User: The target is HPr, the phosphocarrier protein of the phosphotransferase system.

Target sequence: MVEKVLTVNLPQGLAARPAAEFVKRASSFSSQIRIGKNGHFVDAKSVLGVMSMAIARGESVTLQAEGSDAERAVETLAELLSRDTFE

Starting antibody Fv, numbered sequentially along each chain: VH: QVQLVQSGAEVKKPGSSVKVSCKASGYTFTNNTISWVRQAPGQGLEYLGIIFPINGNTNYNEKFKGRVTITADKSTSTAYMELSSLRSEDTAVYYCARQTEVDEYGYFGMDVWGQGTMVTVSS VL: DVVMTQSPLSLPVTLGQPASISCRSSQSLQDSYIYRQLYWFQQRPGQSPRRLIYKISDRDSGVPDRFSGSGSGTDFTLKISRVEAEDVGVYYCMQSRGLTSTFGQGTKLEIK

Predicted complex (target, then binder):
């Protein structure tokens, strides 16, 4: 299992379109991926799950991945969440 | 067929609480959300909050934070809205409405509405 | 909070004539993170609201094609090409940016 803790810098956090884009990117990996806040984890490939977390800019989140591409998945998703602007 | 069926009308005294139910059928309850909206007599629609039945997470309109509690029971496919410390200005029809996922980029809300529940608050 | 402002608030229309309802948001609903979360609802007398339009311009199933939505940024419009008697009611726009939805004040459409 690969794990990384990071601060979300996306201007609008993980709500609405950013949540859907994050889930789309997470779904491109074969690994099982979870995102957590305050000890509560959801499937990173579930738009409903991710949106329900109401993750805001400046909050600390934990990424977890398990599978053959787990390291690449965590790296890619952490980079996405750390951006100061959406690209 | 997708359906939201709400509990019956209620008459309440100021200072009390009301709990309105919304039973869902015809779809997978945990794959969707339930929002609550109210409408005072002759007035517009006012959003109260949303629940994600899959995990019980909620988000509330700040105006009602502290007085509104939204819950869901997955085993009965039923959402509940409880409003406390009732005042006469809380007299309204209360609706539940479903939000469903339409594509991979977003949710598109309130596609199915319940029939409404009249709550009357009078001394 | 995003404030939604509708005009007109009262719209008397002759049967068979077009109608147009405006909705303006206090913040842009069109940036790189928007899912076009602008909606139109119809509430006939004594009924629950019914969704007509989502994604600014997409009609729900069973909604007649005389209803159309358009707009971008902060300015949005619902048009009815030929008003029919069954169109009487109150029309609401709504935005759903983030997890908080806000409605316009409503536009009451009446037959004159």
């Amino acid at each position: 299992m690969v794990e990384k803790v990071l601060t979300v810098n996306l201007p609008q956090g993980l709500a609405a379109r950013p949540a859907a884009e994050f889930v789309k990117r997470a779904s491109s990996f074969s690994s099982q991926i979870r995102i957590g806040k305050n000890g509560h984890f959801v499937d990173a490939k579930s738009v409903l799950g991710v949106m329900s977390m109401a993750i805001a800019r400046g909050e600390s989140v934990t990424l977890q991945a398990e599978g053959s591409d787990a390291e690449r998945a965590v790296e890619t998703l952490a980079e996405l969440l750390s951006r100061d602007t959406f690209e | 067929q997708v359906q939201l069926v709400q509990s019956g009308a209620e008459v309440k005294k100021p200072g009390s609480s009301v709990k309105v139910s919304c039973k869902a059928s015809g779809y997978t309850f945990t794959n969707n959300t339930i929002s609550w909206v109210r409408q005072a007599p002759g007035q517009g629609l006012e959003y109260l909050g949303i629940i994600f039945p899959i995990n019980g997470n909620t988000n509330y309109n700040e105006k009602f934070k502290g007085r509104v509690t939204i819950t869901a029971d997955k085993s009965t496919s039923t959402a509940y809205m409880e409003l406390s410390s009732l005042r006469s200005e809380d007299t309204a029809v209360y609706y539940c409405a479903r939000q469903t996922e339409v594509d991979e980029y977003g949710y598109f809300g309130m596609d199915v509405w319940g029939q409404g529940t009249m709550v009357t608050v009078s001394s | 909070d995003v404030v939604m402002t509708q005009s007109p608030l009262s719209l008397p229309v002759t049967l068979g004539q077009p109608a147009s309802i405006s909705c303006r948001s206090s913040q842009s609903l069109q940036d790189s993170y928007i899912y076009r979360q602008l909606y139109w609802f119809q509430q006939r007398p004594g009924q629950s609201p019914r969704r007509l339009i989502y994604k600014i311009s997409d009609r729900d199933s069973g909604v007649p094609d005389r209803f159309s939505g358009s707009g971008s940024g902060t300015d949005f419009t619902l048009k009815i090409s030929r008003v029919e008697a069954e169109d009487v009611g109150v029309y609401y726009c709504m935005q759903s940016r983030g997890l908080t939805s806000t409605f316009g004040q409503g536009t009451k459409l009446e037959i004159k």

All structures and binding outcomes here are computational predictions, not measurements.

What happens with heavy N55->Y?

Expert: This mutant underperforms the starting design in silico. Heavy N55, in CDR-H2, hydrogen bonds to target S52. With tyrosine, the complex cannot be modelled reliably, so the new contacts are unknown. The ring may be too large for a site that suits a short amide. The start remains the reference, the best design so far.

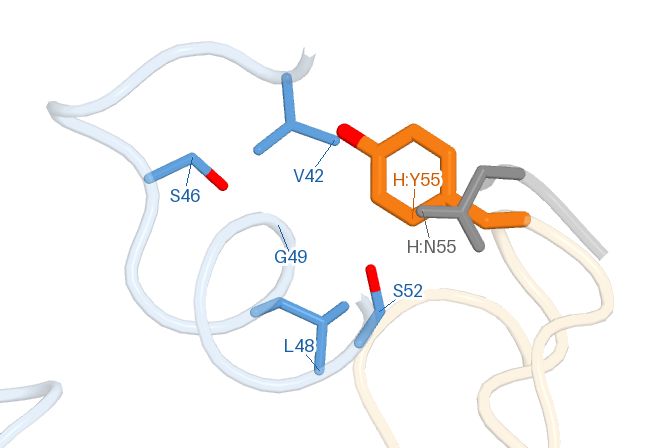
Heavy N55->Y near target V42, S46, L48, G49 and S52, with the old side chain gray, the new one orange and target residues blue. These views use one predicted model apiece and draw its polar contacts as dashes; the description keeps to bonds found in a majority of the models.

User: How about light R97->N?

Expert: In silico, it outperforms the reference by a wide margin. The arginine in CDR-L3 only grazes target Q12, and the asparagine lightly touches target A16 and M51. Meanwhile, light L99 takes over from heavy Y107 in packing against target M51. Removing a long, positive side chain may let the loop settle better against HPr. This mutant becomes the reference.

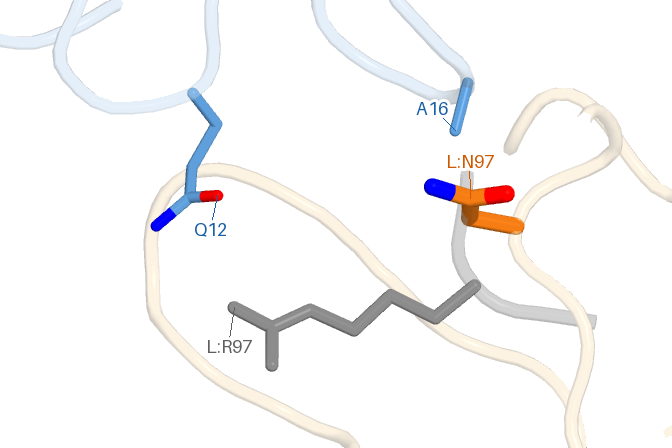
Light R97->N with target Q12 and A16.

User: What does light G98->M do?

Expert: It underperforms in silico, so glycine stays. Methionine turns this CDR-L3 position's faint contact with target M51 into packing, but neighboring light L99 loses its own hold on that residue. The exchange appears unfavorable, and the loop may also need glycine's backbone freedom.

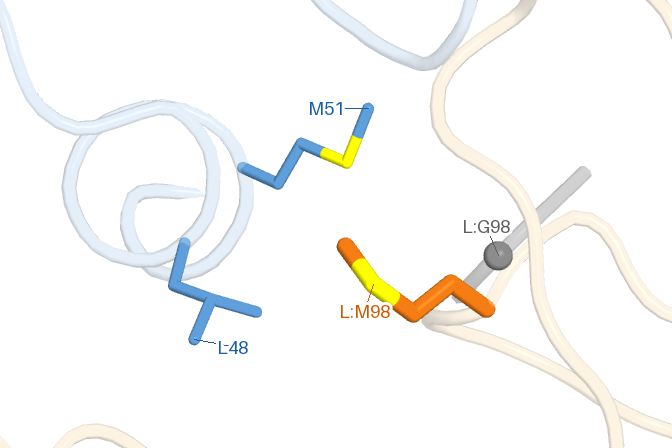
Light G98->M beside target L48 and M51.

User: And heavy Y105->E, in CDR-H3?

Expert: The mutant is level with the reference in silico and is not kept. Tyrosine rests against target R17, whereas glutamate only skims target A16 and R17. Although the charges are complementary, no salt bridge appears.

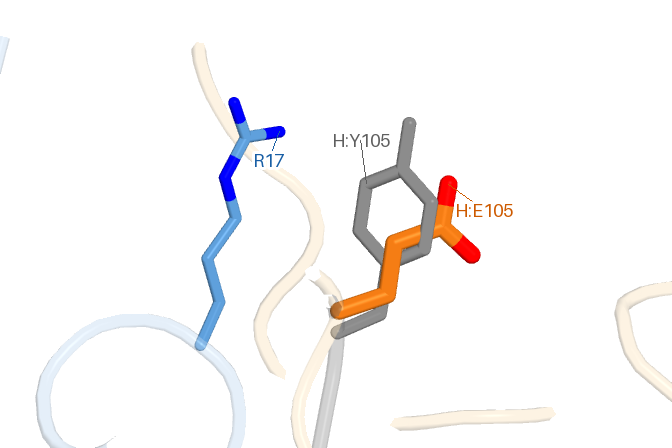
Heavy Y105->E with target R17.

User: How does light R36->M fare?

Expert: It outperforms the reference in silico and is carried forward. This CDR-L1 arginine has no consistent contact with HPr, and methionine merely brushes target Q12, so the contacts explain little. One possibility is that less positive charge helps a loop that lies near target R17.

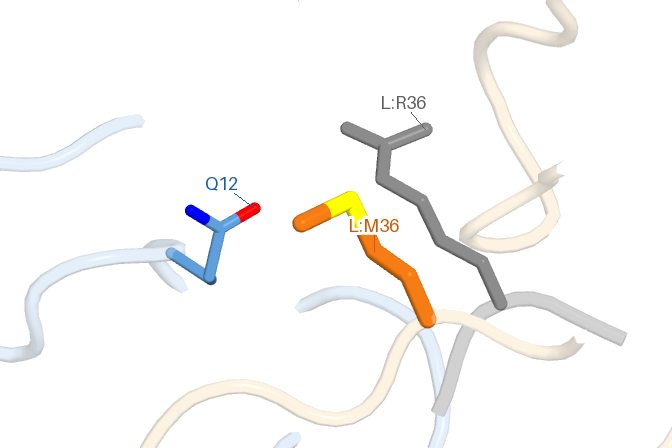
Light R36->M with target Q12.

User: What comes of heavy N32->Y?

Expert: The in silico result is essentially unchanged, and the reference keeps asparagine. Either residue at this CDR-H1 position makes only glancing contact with target L48, so the ring adds no real packing. Elsewhere, heavy Y105 stops packing against target R17, at no evident net cost.

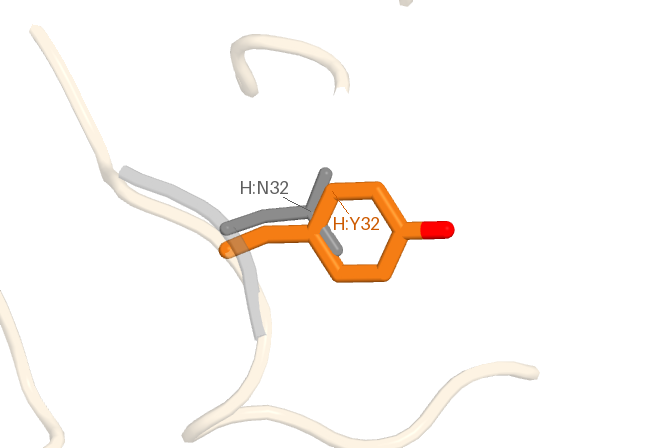
Heavy N32->Y, with no target residue near enough to draw.

User: What about light I34->D?

Expert: It performs on a par with the reference in silico. Isoleucine in CDR-L1 lies against target Q12. Aspartate keeps that contact, adds a hydrogen bond to it and reaches target P18. The cost of drawing a charged group out of water may cancel those gains. Isoleucine stays.

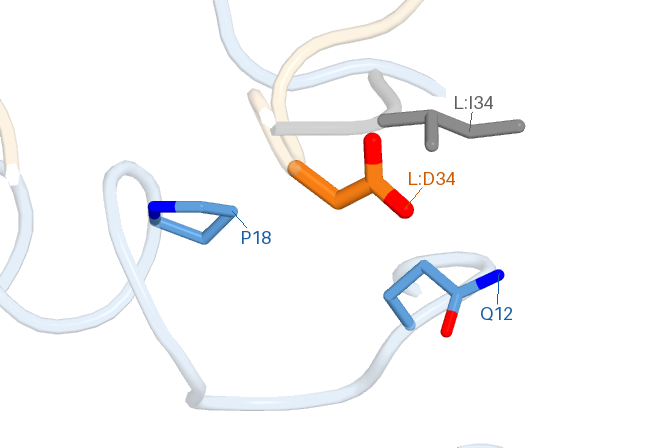
Light I34->D beside target Q12 and P18.

User: And heavy T33->I?

Expert: This mutant outperforms in silico and becomes the reference. Threonine in CDR-H1 hardly reaches target L48, while isoleucine packs against it. Isoleucine keeps threonine's branching next to the backbone but is larger and nonpolar, which plausibly suits a leucine on the target's helix. In addition, heavy N59 now meets target A54, and light N97 hydrogen bonds to target Q12.

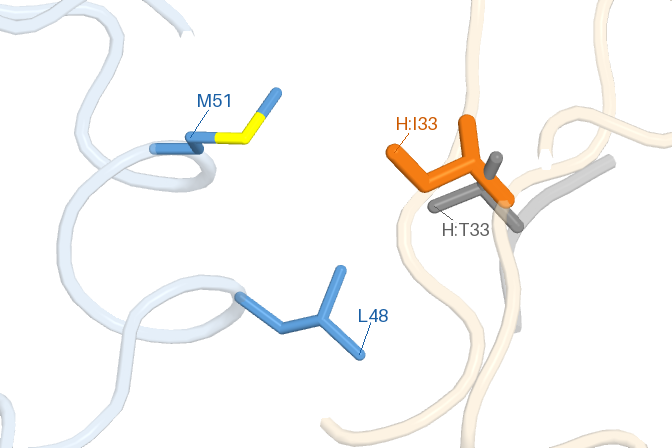
Heavy T33->I with target L48 and M51.

User: What is the effect of heavy N57->Y?

Expert: It underperforms badly in silico and is dropped. Heavy N57, in CDR-H2, sits against target S52 and hydrogen bonds to both its backbone and side chain. Tyrosine keeps the packing but neither bond. Heavy N59 also loses target A54, and light N97 loses target Q12 and A15, though light I34 gains packing with target Q12. The bulky ring may shift the fit across both chains.

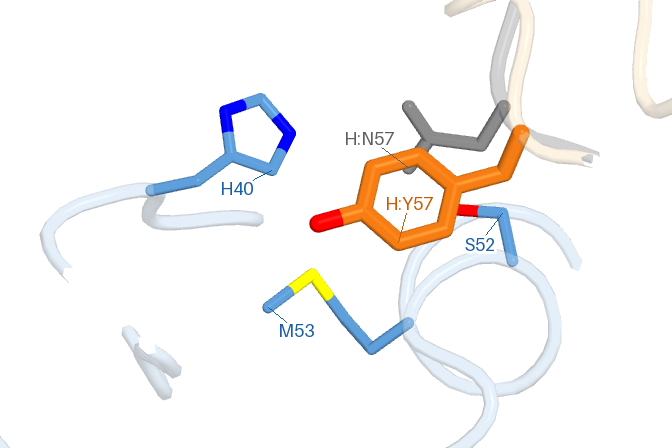
Heavy N57->Y near target H40, S52 and M53.

User: How does heavy V102->W compare?

Expert: In silico, it underperforms the reference. The CDR-H3 valine makes no lasting contact with HPr, whereas tryptophan presses against target A16 and V47. No contact is lost, so the cause is unclear, though accommodating so large a ring may strain the loop. Valine is retained.

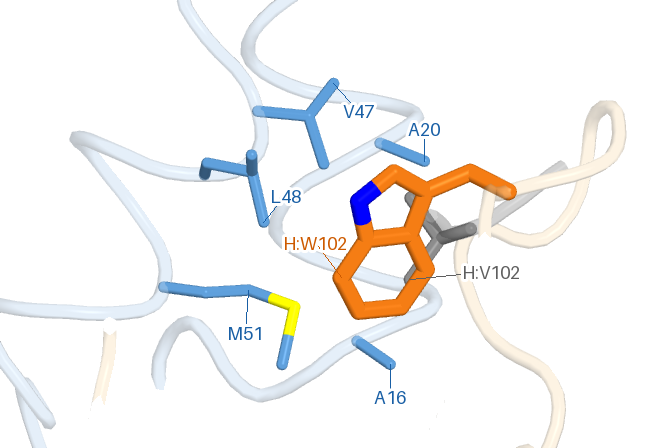
Heavy V102->W among target A16, A20, V47, L48 and M51.

User: What happens with light L99->F?

Expert: The substitution underperforms in silico and is left out. Leucine in CDR-L3 nestles against target A15, M51 and A54, and phenylalanine extends this to target L14. However, heavy N57 loses its packing and side-chain hydrogen bond with target S52, and heavy N59 parts from target A54. A new bond from heavy N55 to the backbone of target S52 apparently does not compensate. The larger residue may nudge HPr out of register with CDR-H2.

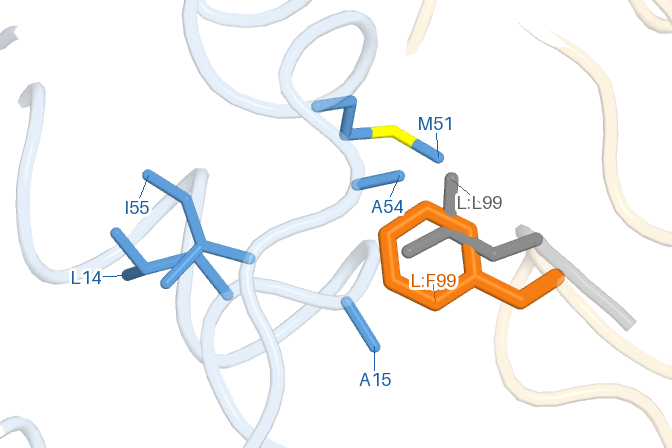
Light L99->F with target L14, A15, M51, A54 and I55.

User: And heavy F52->H?

Expert: This mutant falls far short, underperforming the reference in silico. Heavy F52, in CDR-H2, covers target L48, M51 and S52. The histidine mutant has no dependable placement on HPr, so its contacts cannot be read. A smaller, more polar ring probably matches this largely hydrophobic patch poorly. Phenylalanine stays.

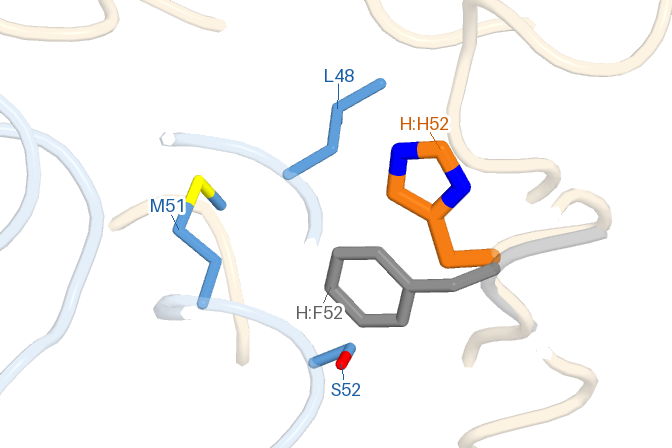
Heavy F52->H laid onto the reference pose, with target L48, M51 and S52.

User: What does heavy N57->H give?

Expert: It strongly underperforms in silico, so asparagine remains. Histidine preserves the packing and the hydrogen bonds to target S52, and the only loss is between heavy N59 and target A54. That hardly explains so large a drop. Taken with the tyrosine mutant, it suggests that a ring fits poorly here even when it can hydrogen bond.

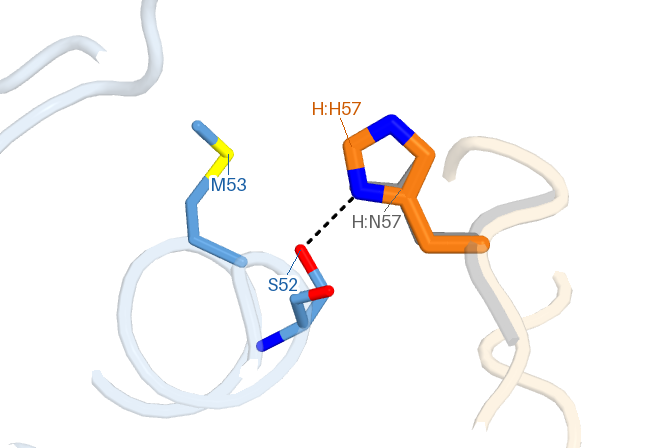
Heavy N57->H beside target S52 and M53.

User: How about heavy I33->L?

Expert: In silico, the mutant underperforms by a large margin, and isoleucine is kept. Packing against target L48 dwindles to a light touch. The two side chains are equal in size and similarly hydrophobic, so shape is the likely cause: leucine branches one carbon farther from the backbone.

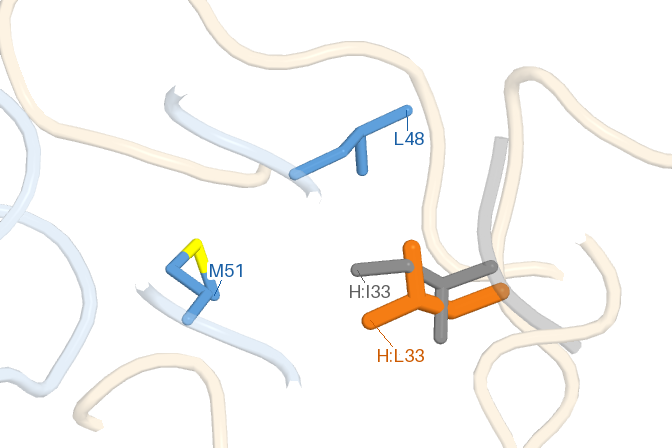
Heavy I33->L with target L48 and M51.

User: What about heavy F52->N?

Expert: It underperforms severely in silico, leaving the reference as it is. The ring that lies across target L48, M51 and S52 is gone, and no trustworthy arrangement of the complex emerges with asparagine. As with histidine, the result points to a need for a broad nonpolar surface here.

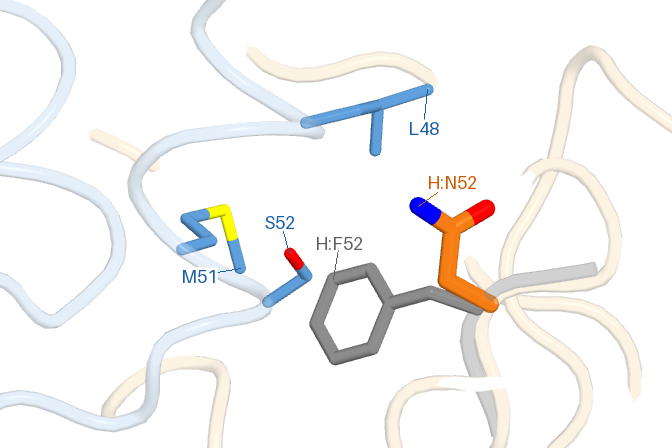
Heavy F52->N laid onto the reference pose, with target L48, M51 and S52.

User: How does light N97->D fare?

Expert: It outperforms the reference in silico and is adopted. Aspartate keeps asparagine's packing against target A15 and its backbone-to-backbone hydrogen bond with target A16, but gives up the bond to target Q12. In CDR-L1, light Y33 gains packing with target D84, light I34 with target Q12, and light Y35 forms a backbone hydrogen bond to target Q12. A negative charge may suit the start of the helix bearing target A16 and R17, consistent with the progression from arginine to asparagine to aspartate, although no salt bridge appears.

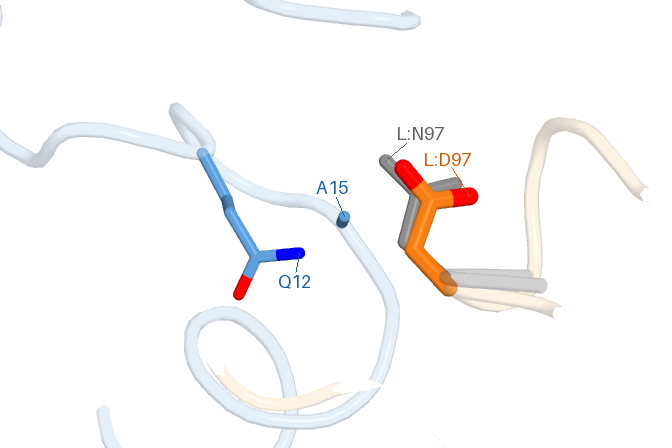
Light N97->D with target Q12 and A15.

User: Which design is best overall?

Expert: The best carries heavy T33->I + light R36->M + light R97->D. It far outperforms the start in silico, and its interface is predicted with confidence.

Its sequence is: VH: QVQLVQSGAEVKKPGSSVKVSCKASGYTFTNNIISWVRQAPGQGLEYLGIIFPINGNTNYNEKFKGRVTITADKSTSTAYMELSSLRSEDTAVYYCARQTEVDEYGYFGMDVWGQGTMVTVSS VL: DVVMTQSPLSLPVTLGQPASISCRSSQSLQDSYIYMQLYWFQQRPGQSPRRLIYKISDRDSGVPDRFSGSGSGTDFTLKISRVEAEDVGVYYCMQSDGLTSTFGQGTKLEIK

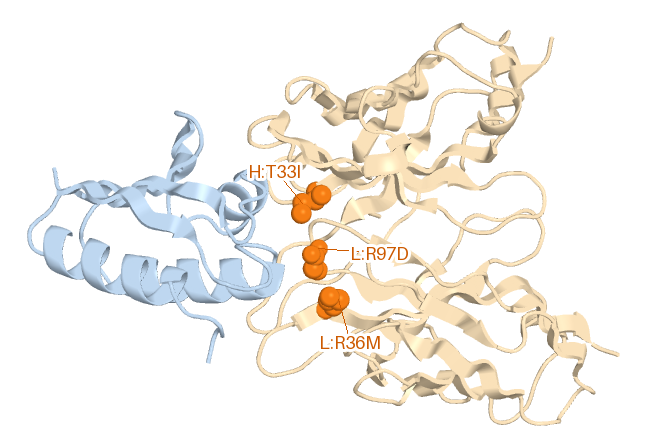
The whole final complex, with the target pale blue, the binder pale orange and side chains that differ from the start as orange spheres.

User: What does this target want from a binder?

Expert: The predictions favor closely fitted nonpolar side chains around target L48 and M51: isoleucine at heavy 33, phenylalanine at heavy 52 and leucine at light 99, with glycine beside it at light 98. Target S52 is best served by the small amides of heavy N55 and N57, while heavy N59 rests against target A54.

Around target Q12 to R17, they favor a short, preferably acidic residue at light 97 and methionine over arginine at light 36. Light Y33, I34 and Y35 cover this region and the nearby target D84 and T85, and heavy Y107 meets target A16.

They disfavor rings at heavy 55 and 57, smaller polar residues at heavy 52, leucine at heavy 33, and added bulk at light 98, light 99 or heavy 102. The substitutions tried at heavy 32, heavy 105 and light 34 make little difference. Extra contacts alone do not ensure better predicted binding, especially when they displace existing ones.